User: The target is a putative bacterial endonuclease.

Target sequence: MVYTYIVRCADGTLYTGWTVDVPARMAAHNAGHGARYTRGRLPVTLVYTEEHPTRRQAQQREAAIKKLSRKAKEQLLQQTGETENDEKHKQFDCSKLT

Starting antibody Fv: VH: QVQLVQSGAEVKKPGSSVKVSCKASGGTFGSYYYHWVRQAPGQGLEWMGEIFPKYGVTDYNQRFKGRVTITADESTSTAYMELSSLRSEDTAVYYCAREDPWDEYGPLDIWGQGTLVTVSS VL: DIVMTQTPLSLSVTPGQPASISCRSSQSLLQDDDINFLHWYLQKPGQSPQLLIYEASNRASGVPDRFSGSGSGTDFTLKISRVEAEDVGVYYCMQGFILPDTFGQGTKLEIK

This is the structural model for those sequences.
């Protein structure tokens, strides 16, 4: 019920965060009330989410993803499906990317 | 002007439980994190856990090994912290504090007045 | 857990003189080369903690401008340009970057 997410910014860069409410957080980013990084790179598009039972786990995962190279982040997006229509996406193997 | 008002001081015996309340007034309750922080006499501050009442999402300090339960009641704008299996080392002032999640990582901007819990035989 | 270390643990200052408190974290609190999730609180005698400085350098509402925060990454400083009698109490740094939230040991400021 807590989420780690990745957005693609207007300049093509990726931003990783966490939230309890993904739709509300995306709206905040695109209204210019999100993180300082994304405020200069609007609009942002949601490209990845992971569900976690606690805020701590979501924050730990966010920190781990932020340490990945761009290439490794793109590989993560490919494995988990960048489209939201892939309901066969499995989040268990995300730990292998750290 | 948002205020956090806590329940009164308590004296407890070892092995019992205590439940402290924290009532928010003058603002929206469910869209903020409510944290519990304690302070033993003459000691520093120790984070115990938090709740996001709108979705009932909690997180706890592992040092308490499941002795802490944090709940919230949106209808009364009140957060609760229950500490079980009390020991003399749990004698402390217990604070609730609010975090605005606007920037993902907000400060604890508003604090309750504190609740003294004394654990003695 | 992120360990926060404050120095000094006690500070005695003549009124009107400056004071400086250091806070060091066991890992970086800097997100995206931009925001440090380090906050400073003052607990006056007999009171609850109150927010002084958020995100390393921003004063909370109503905090006098003689208080300033600086630093980035792992090393942070709180400065009081001219200490007043009302500034006595215990100062804490706190990280809000990764749960559990953790505090420094506190720095007791006294007037001599």
């Amino acid at each position: 019920m807590v989420y780690t997410y990745i957005v693609r910014c207007a300049d093509g860069t990726l931003y990783t965060g966490w939230t309890v409410d993904v739709p509300a957080r995306m709206a905040a980013h695109n209204a210019g009330h999100g993180a300082r990084y994304t405020r200069g790179r609007l609009p942002v598009t949601l490209v990845y989410t992971e569900e976690h039972p606690t805020r701590r786990q979501a924050q730990q995962r966010e920190a781990a993803i932020k340490k990945l190279s761009r290439k490794a982040k793109e590989q993560l997006l490919q494995q988990t499906g960048e489209t939201e229509n892939d309901e066969k996406h499995k989040q268990f193997d995300c730990s292998k990317l750290t | 002007q948002v205020q956090l008002v806590q329940s009164g001081a308590e004296v407890k015996k070892p092995g019992s439980s205590v439940k402290v309340s924290c009532k928010a007034s003058g603002g929206t309750f469910g869209s903020y994190y409510y944290h519990w922080v304690r302070q033993a006499p003459g000691q520093g501050l120790e984070w115990m856990g938090e709740i996001f009442p709108k979705y009932g999402v909690t997180d706890y300090n592992q040092r308490f090994k499941g002795r802490v339960t944090i709940t919230a009641d949106e209808s009364t704008s009140t957060a609760y912290m229950e500490l079980s299996s009390l020991r003399s080392e749990d004698t402390a002032v217990y604070y609730c504090a609010r975090e605005d999640p606007w920037d993902e990582y907000g400060p604890l901007d508003i604090w309750g007045q504190g609740t003294l819990v004394t654990v003695s035989s | 857990d992120i360990v926060m270390t404050q120095t000094p643990l006690s500070l005695s200052v003549t009124p009107g003189q400056p004071a400086s408190i250091s806070c060091r974290s066991s890992q970086s609190l800097l997100q995206d080369d931009d925001i440090n999730f380090l906050h400073w609180y003052l607990q006056k005698p007999g009171q609850s903690p109150q927010l002084l400085i958020y995100e390393a350098s921003n004063r909370a509402s109503g905090v006098p401008d003689r208080f300033s925060g600086s630093g980035s990454g792992t090393d942070f400083t709180l400065k009081i340009s001219r200490v007043e009698a009302e500034d006595v109490g215990v100062y804490y740094c706190m990280q809000g970057f990764i749960l559990p939230d953790t505090f420094g040991q506190g720095t007791k400021l006294e007037i001599k």

Model: The structures and binding effects discussed here all come from prediction rather than measurement.

User: With each chain numbered sequentially, what does heavy-chain Y33A do?

Model: It is predicted to be neutral, so the starting design remains the parent. In CDR-H1, Tyr33 rests against target Trp18 and Arg55, while alanine keeps no lasting contact. Heavy-chain Phe52 now meets target Trp18, which may make up for the missing ring.

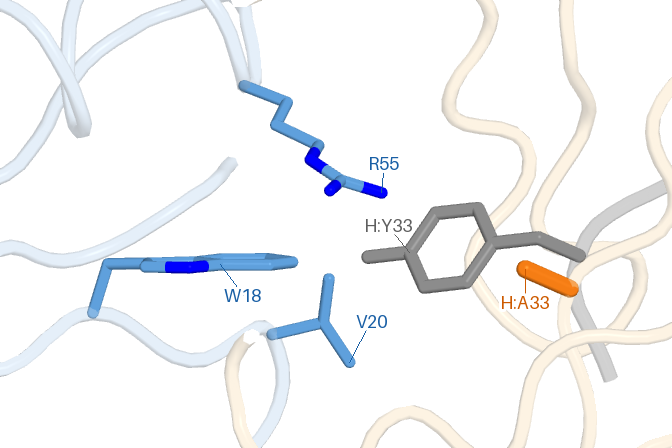
Heavy-chain Y33A, with the old side chain gray, the new one orange, and target Trp18, Val20 and Arg55 blue. Throughout, dashed lines are the polar contacts of just the one model drawn; only those that persist from model to model count as bonds in the text.

User: What about heavy-chain E99Y?

Model: This change is predicted to be tolerated, without a gain, and the parent stays. Glu99 in CDR-H3 forms a salt bridge with target Arg55, whereas tyrosine lies against that arginine and target Trp18. Aromatic packing seems to replace the charge pair at about equal value.

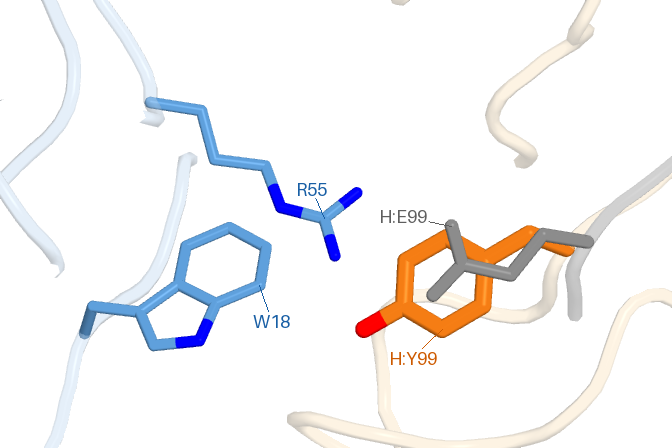
Heavy-chain E99Y beside target Trp18 and Arg55.

User: How does heavy-chain Y55L/E99F compare?

Model: The pair is predicted to be neutral and is not kept. In the parent, Tyr55 of CDR-H2 touches target Val20 and Asp21 and hydrogen-bonds to the latter. Leucine cannot make that bond, nor can phenylalanine form the salt bridge of heavy-chain Glu99. The candidate's placement is uncertain, so the contacts cannot explain this tolerance.

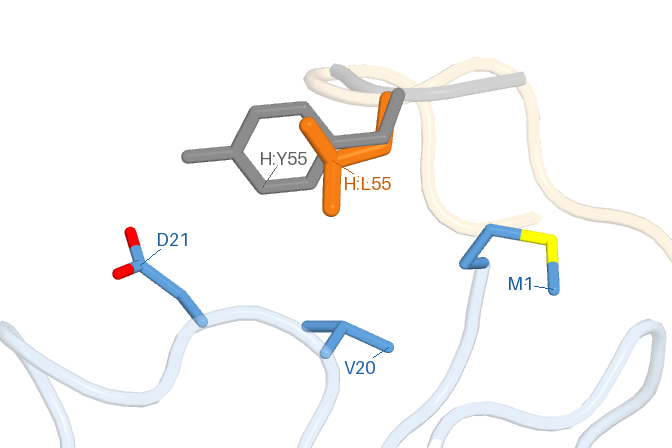
Heavy-chain Y55L with target Met1, Val20 and Asp21.

User: And heavy-chain E50D/E99M?

Model: Together they are predicted to be damaging. Glu50 in CDR-H2 and Glu99 in CDR-H3 both pair with target Arg55, and this candidate shortens one acid while removing the other. Arg55 may need a well-placed acidic partner, but there is no reliable pose, and neither change can be blamed alone.

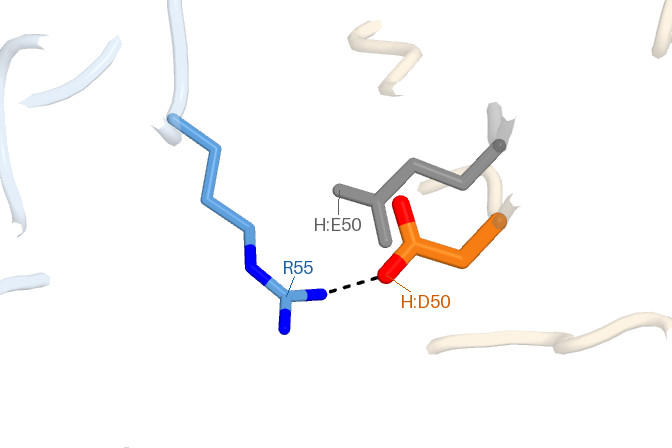
Heavy-chain E50D next to target Arg55.

User: What happens with heavy-chain T58A plus light-chain I35E?

Model: The combination is predicted to be deleterious. Heavy-chain Thr58, in CDR-H2, has no persistent contact, while light-chain Ile35, in CDR-L1, lies against target Arg36. An acid near arginine might look attractive, but it also sacrifices a nonpolar packing surface. The new arrangement is too uncertain to show which change matters.

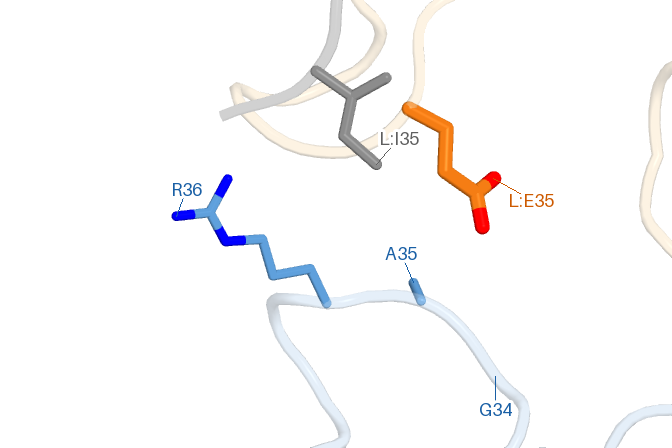
Light-chain I35E near target Gly34, Ala35 and Arg36.

User: How does heavy-chain D59E/Y105F fare?

Model: It is predicted to be damaging, although both changes are conservative. Asp59 in CDR-H2 hydrogen-bonds to the backbone of target Arg55 and Arg56 and forms a salt bridge with Arg56. Tyr105 in CDR-H3 hydrogen-bonds to target Trp18 and Glu62. A longer acid or a missing hydroxyl could disturb these bonds, though no dependable structure settles it.

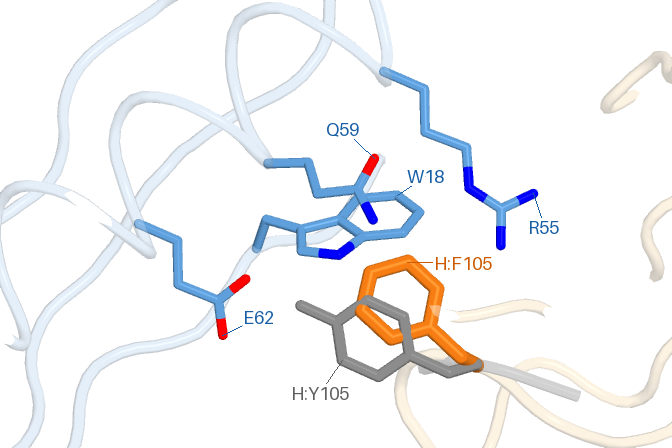
Heavy-chain Y105F among target Trp18, Arg55, Gln59 and Glu62.

User: What does heavy-chain D103Y do?

Model: A deleterious effect is predicted, leaving the starting design as the parent. Asp103 in CDR-H3 only grazes target Gly34 and Arg39, and the tyrosine candidate cannot be placed with confidence. Such faint contacts do not explain the result.

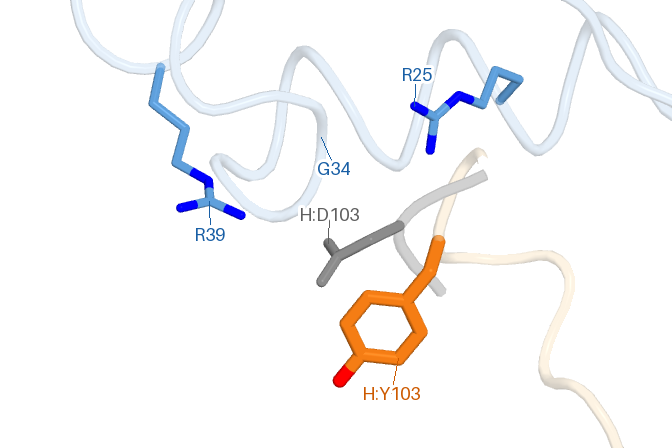
Heavy-chain D103Y with target Arg25, Gly34 and Arg39.

User: What about heavy-chain G106R/P107Y?

Model: This candidate is predicted to be strongly advantageous and becomes the parent. Neither original CDR-H3 residue holds a contact with the target. Arg106 now forms a salt bridge with target Glu62, and heavy-chain Glu104 no longer sits close to that like charge. Heavy-chain Trp102 also gains contact with target Ala24, and light-chain Phe97 and Ile98 with target Gln59 and Gln60, respectively.

Trading repulsion for attraction at Glu62 is a plausible reason. Heavy-chain Tyr107 makes no lasting contact but could reshape the loop, so the credit belongs to the pair.

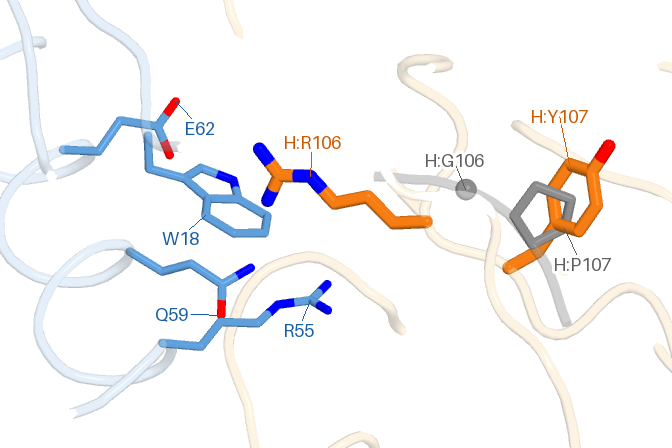
Heavy-chain G106R/P107Y with target Trp18, Arg55, Gln59 and Glu62.

User: On that parent, what does heavy-chain D59P do?

Model: It is predicted to be severely damaging. Asp59 still bonds to the backbone of target Arg55 and Arg56 and pairs with the charge of Arg56. Proline can do neither and may also distort CDR-H2, although the candidate's pose is unresolved.

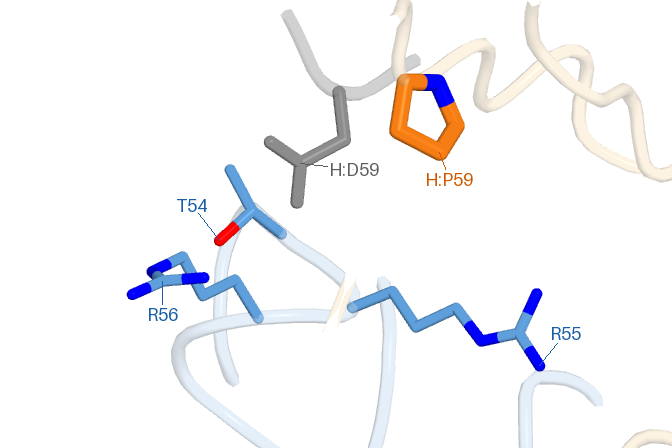
Heavy-chain D59P beside target Thr54, Arg55 and Arg56.

User: And heavy-chain E104S?

Model: Serine is predicted to be deleterious here. In this parent, Glu104 only brushes target Gly34, Ala35 and Arg36. Serine gains a hydrogen bond to target Arg25, but the backbone of light-chain Phe97 loses its bond to target Gln59. That loss elsewhere may outweigh the local gain.

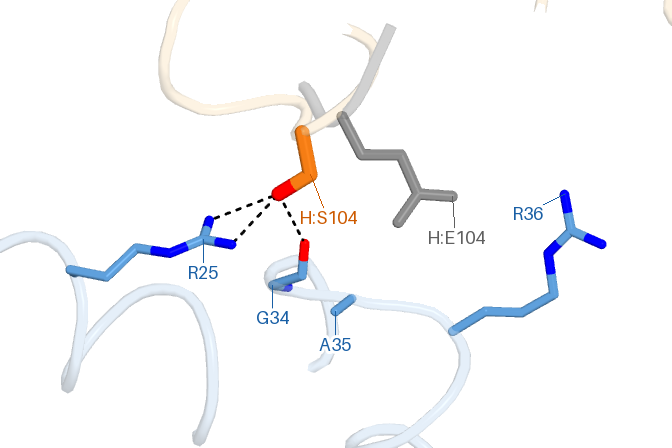
Heavy-chain E104S near target Arg25, Gly34, Ala35 and Arg36.

User: How does light-chain F97Y compare?

Model: The change is predicted to be beneficial and is carried forward. This CDR-L3 residue hydrogen-bonds to target Gln59 through its backbone, whichever ring it carries. The contacts are unchanged, so they do not reveal why the added hydroxyl helps.

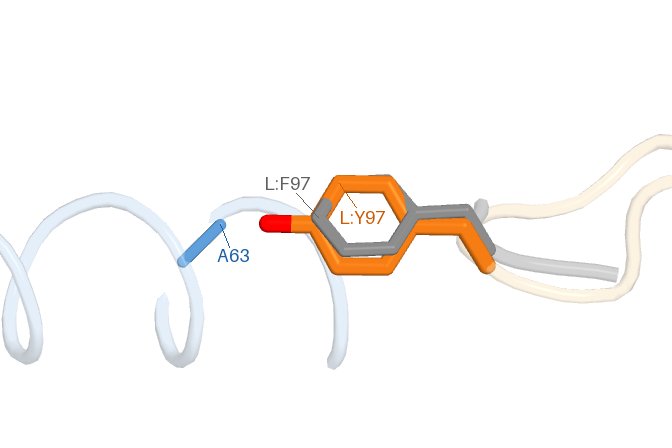
Light-chain F97Y with target Ala63.

User: What happens with light-chain Q31Y?

Model: It is predicted to be highly deleterious. Gln31 in CDR-L1 leans against target Lys66. Tyrosine keeps that contact and adds hydrogen bonds to target Tyr15, Glu62 and Lys66. However, packing is lost between heavy-chain Glu50 and target Arg55, and between light-chain Pro100 and target Arg56. Fitting the larger ring may compromise the hold on those arginines, so extra bonds alone are a poor guide.

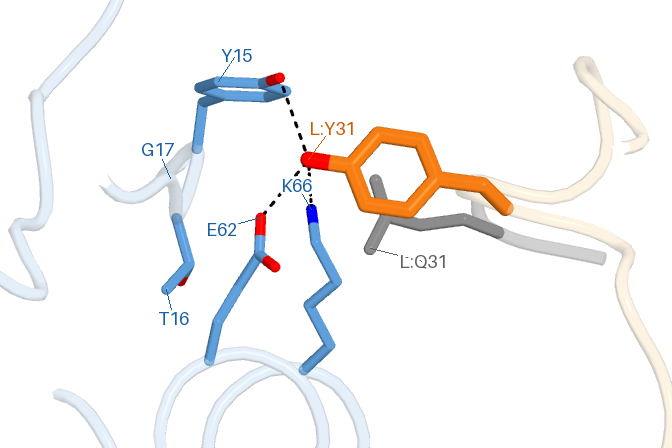
Light-chain Q31Y among target Tyr15, Glu62 and Lys66.

User: What about heavy-chain D59A?

Model: Alanine is predicted to be very damaging. Its methyl group cannot accept the hydrogen bonds that Asp59 takes from the backbone of target Arg55 and Arg56. No trustworthy pose emerges, but since alanine and proline both fare badly, the missing carboxylate is a likelier cause than proline's rigidity alone.

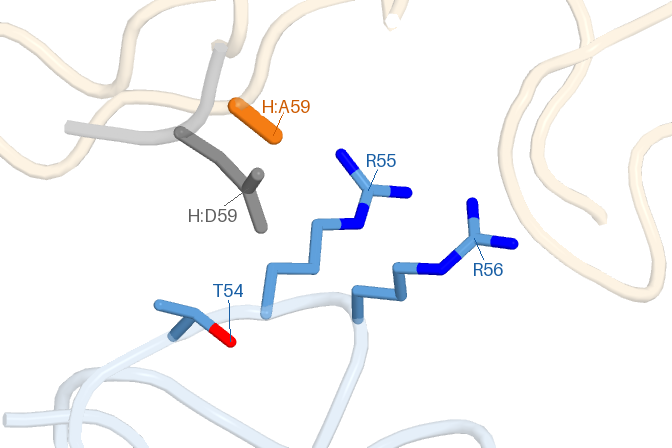
Heavy-chain D59A next to target Thr54, Arg55 and Arg56.

User: How does heavy-chain Y55E fare?

Model: A strongly deleterious effect is predicted. Tyr55 covers target Val20 and Asp21 and hydrogen-bonds to Asp21. Glutamate gives this up and brings a negative charge close to that acid. Leucine is tolerated here in the earlier Y55L/E99F candidate, which suggests that repulsion matters more than loss of the ring, though the parents differ.

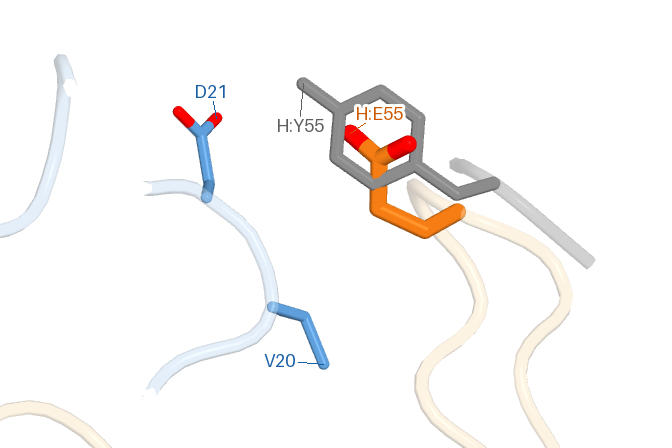
Heavy-chain Y55E beside target Val20 and Asp21.

User: And light-chain L99W?

Model: This is predicted to be severely damaging. Leu99 in CDR-L3 nestles against target Arg55 and Arg56, while its backbone hydrogen-bonds to target Arg56 and Gln59. Tryptophan retains only the packing against Arg56, and heavy-chain Asp59 loses its bond to the target Arg55 backbone. The indole is probably too bulky for this spot.

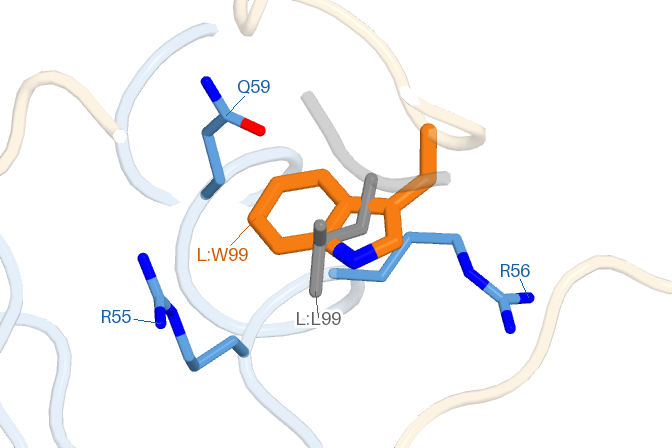
Light-chain L99W with target Arg55, Arg56 and Gln59.

User: What does heavy-chain D103W/E104N do?

Model: The pair is predicted to be neutral, so the parent stands. Tryptophan settles against target His33, which heavy-chain Asp103 hardly reaches. Asparagine gives up the contact that heavy-chain Glu104 makes with target Ala35 in this parent, along with its bond to the target Arg36 backbone. Elsewhere, heavy-chain Lys54 gains a salt bridge with target Asp21. Gains and losses appear to cancel.

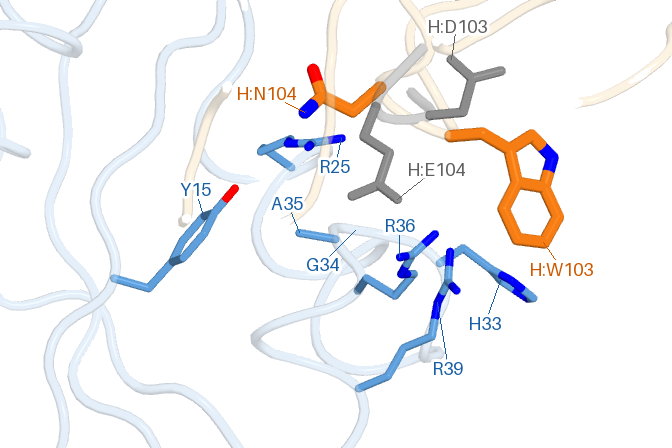
Heavy-chain D103W/E104N near target Arg25, His33, Ala35 and Arg36.

User: How does heavy-chain Y33S compare?

Model: It is predicted to be advantageous, and this candidate becomes the parent. Serine gives up tyrosine's packing against target Trp18 and Arg55, only skimming the arginine. Heavy-chain Phe52 takes up both contacts, and heavy-chain Asp59 meets target Thr54.

A smaller residue may let CDR-H2 settle closer. Size cannot be the whole explanation, since alanine is neutral in the starting design; serine's hydroxyl or the different parent may account for the rest.

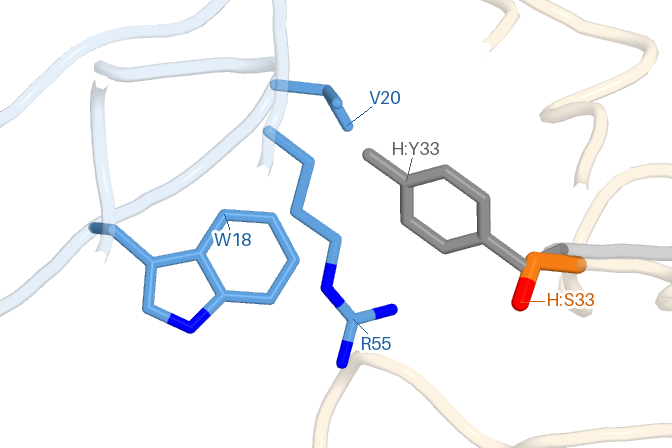
Heavy-chain Y33S with target Trp18, Val20 and Arg55.

User: What happens with heavy-chain R106V?

Model: Valine is predicted to be highly deleterious and is not kept. The salt bridge to target Glu62 disappears, leaving only a glancing contact with target Arg55. The binder also shifts, and heavy-chain Glu104 loses its hold on target Arg36. Because heavy-chain Tyr107 is still present, this candidate shows that Arg106 itself matters to the prediction, probably through its charge and reach.

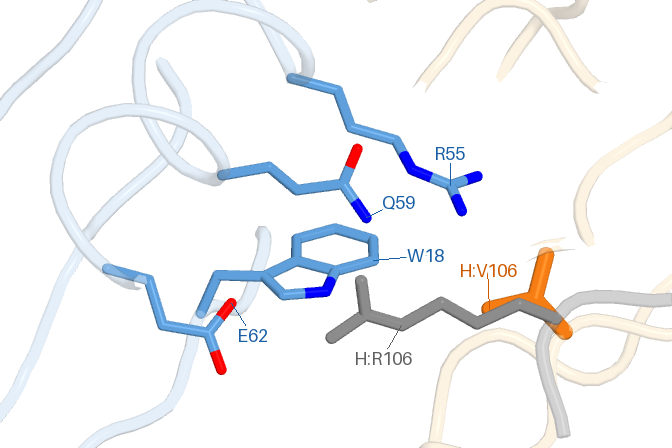
Heavy-chain R106V among target Trp18, Arg55, Gln59 and Glu62.

User: Which candidate ranks highest overall?

Model: The one carrying heavy-chain Y33S/G106R/P107Y and light-chain F97Y. Together these changes are predicted to be strongly beneficial relative to the start, and the interface is modelled with confidence.

Its sequence: VH: QVQLVQSGAEVKKPGSSVKVSCKASGGTFGSYSYHWVRQAPGQGLEWMGEIFPKYGVTDYNQRFKGRVTITADESTSTAYMELSSLRSEDTAVYYCAREDPWDEYRYLDIWGQGTLVTVSS VL: DIVMTQTPLSLSVTPGQPASISCRSSQSLLQDDDINFLHWYLQKPGQSPQLLIYEASNRASGVPDRFSGSGSGTDFTLKISRVEAEDVGVYYCMQGYILPDTFGQGTKLEIK

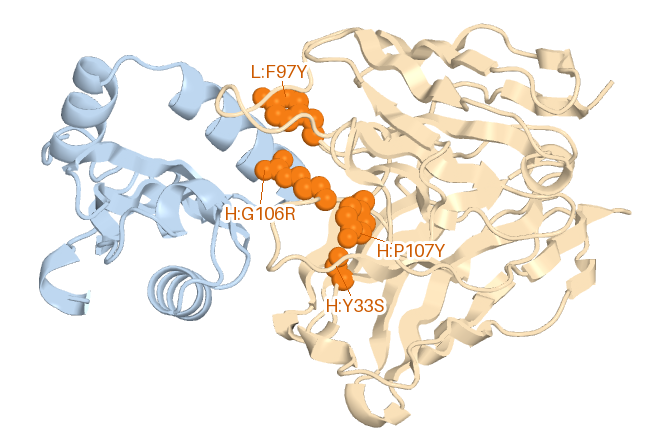
The final complex, with the target pale blue, the binder pale orange and side chains that differ from the start as orange spheres.

User: What does this target want from a binder?

Model: The predictions favor matched charges around a closely fitted center. On the heavy chain, that means arginine at 106 for target Glu62, aspartate at 59 for the backbone of target Arg55 and Arg56, and glutamates at 50 and 99 for Arg55, although 99 also accepts an aromatic ring. Light-chain Asp32 pairs with target Lys66, while light-chain Asp34 and Glu55 and heavy-chain Glu104 surround target Arg36.

For packing, they favor heavy-chain aromatics: Phe52 against target Trp18, Tyr55 against target Val20 and Asp21, and Trp102 against target Ala24 and Arg25, with a small serine at heavy-chain 33. On the light chain, they favor tyrosine at 97 and a moderately sized leucine at 99.

They argue against bulky rings at light-chain 31 and 99, an acid facing target Asp21, and giving up heavy-chain Asp59 or Arg106.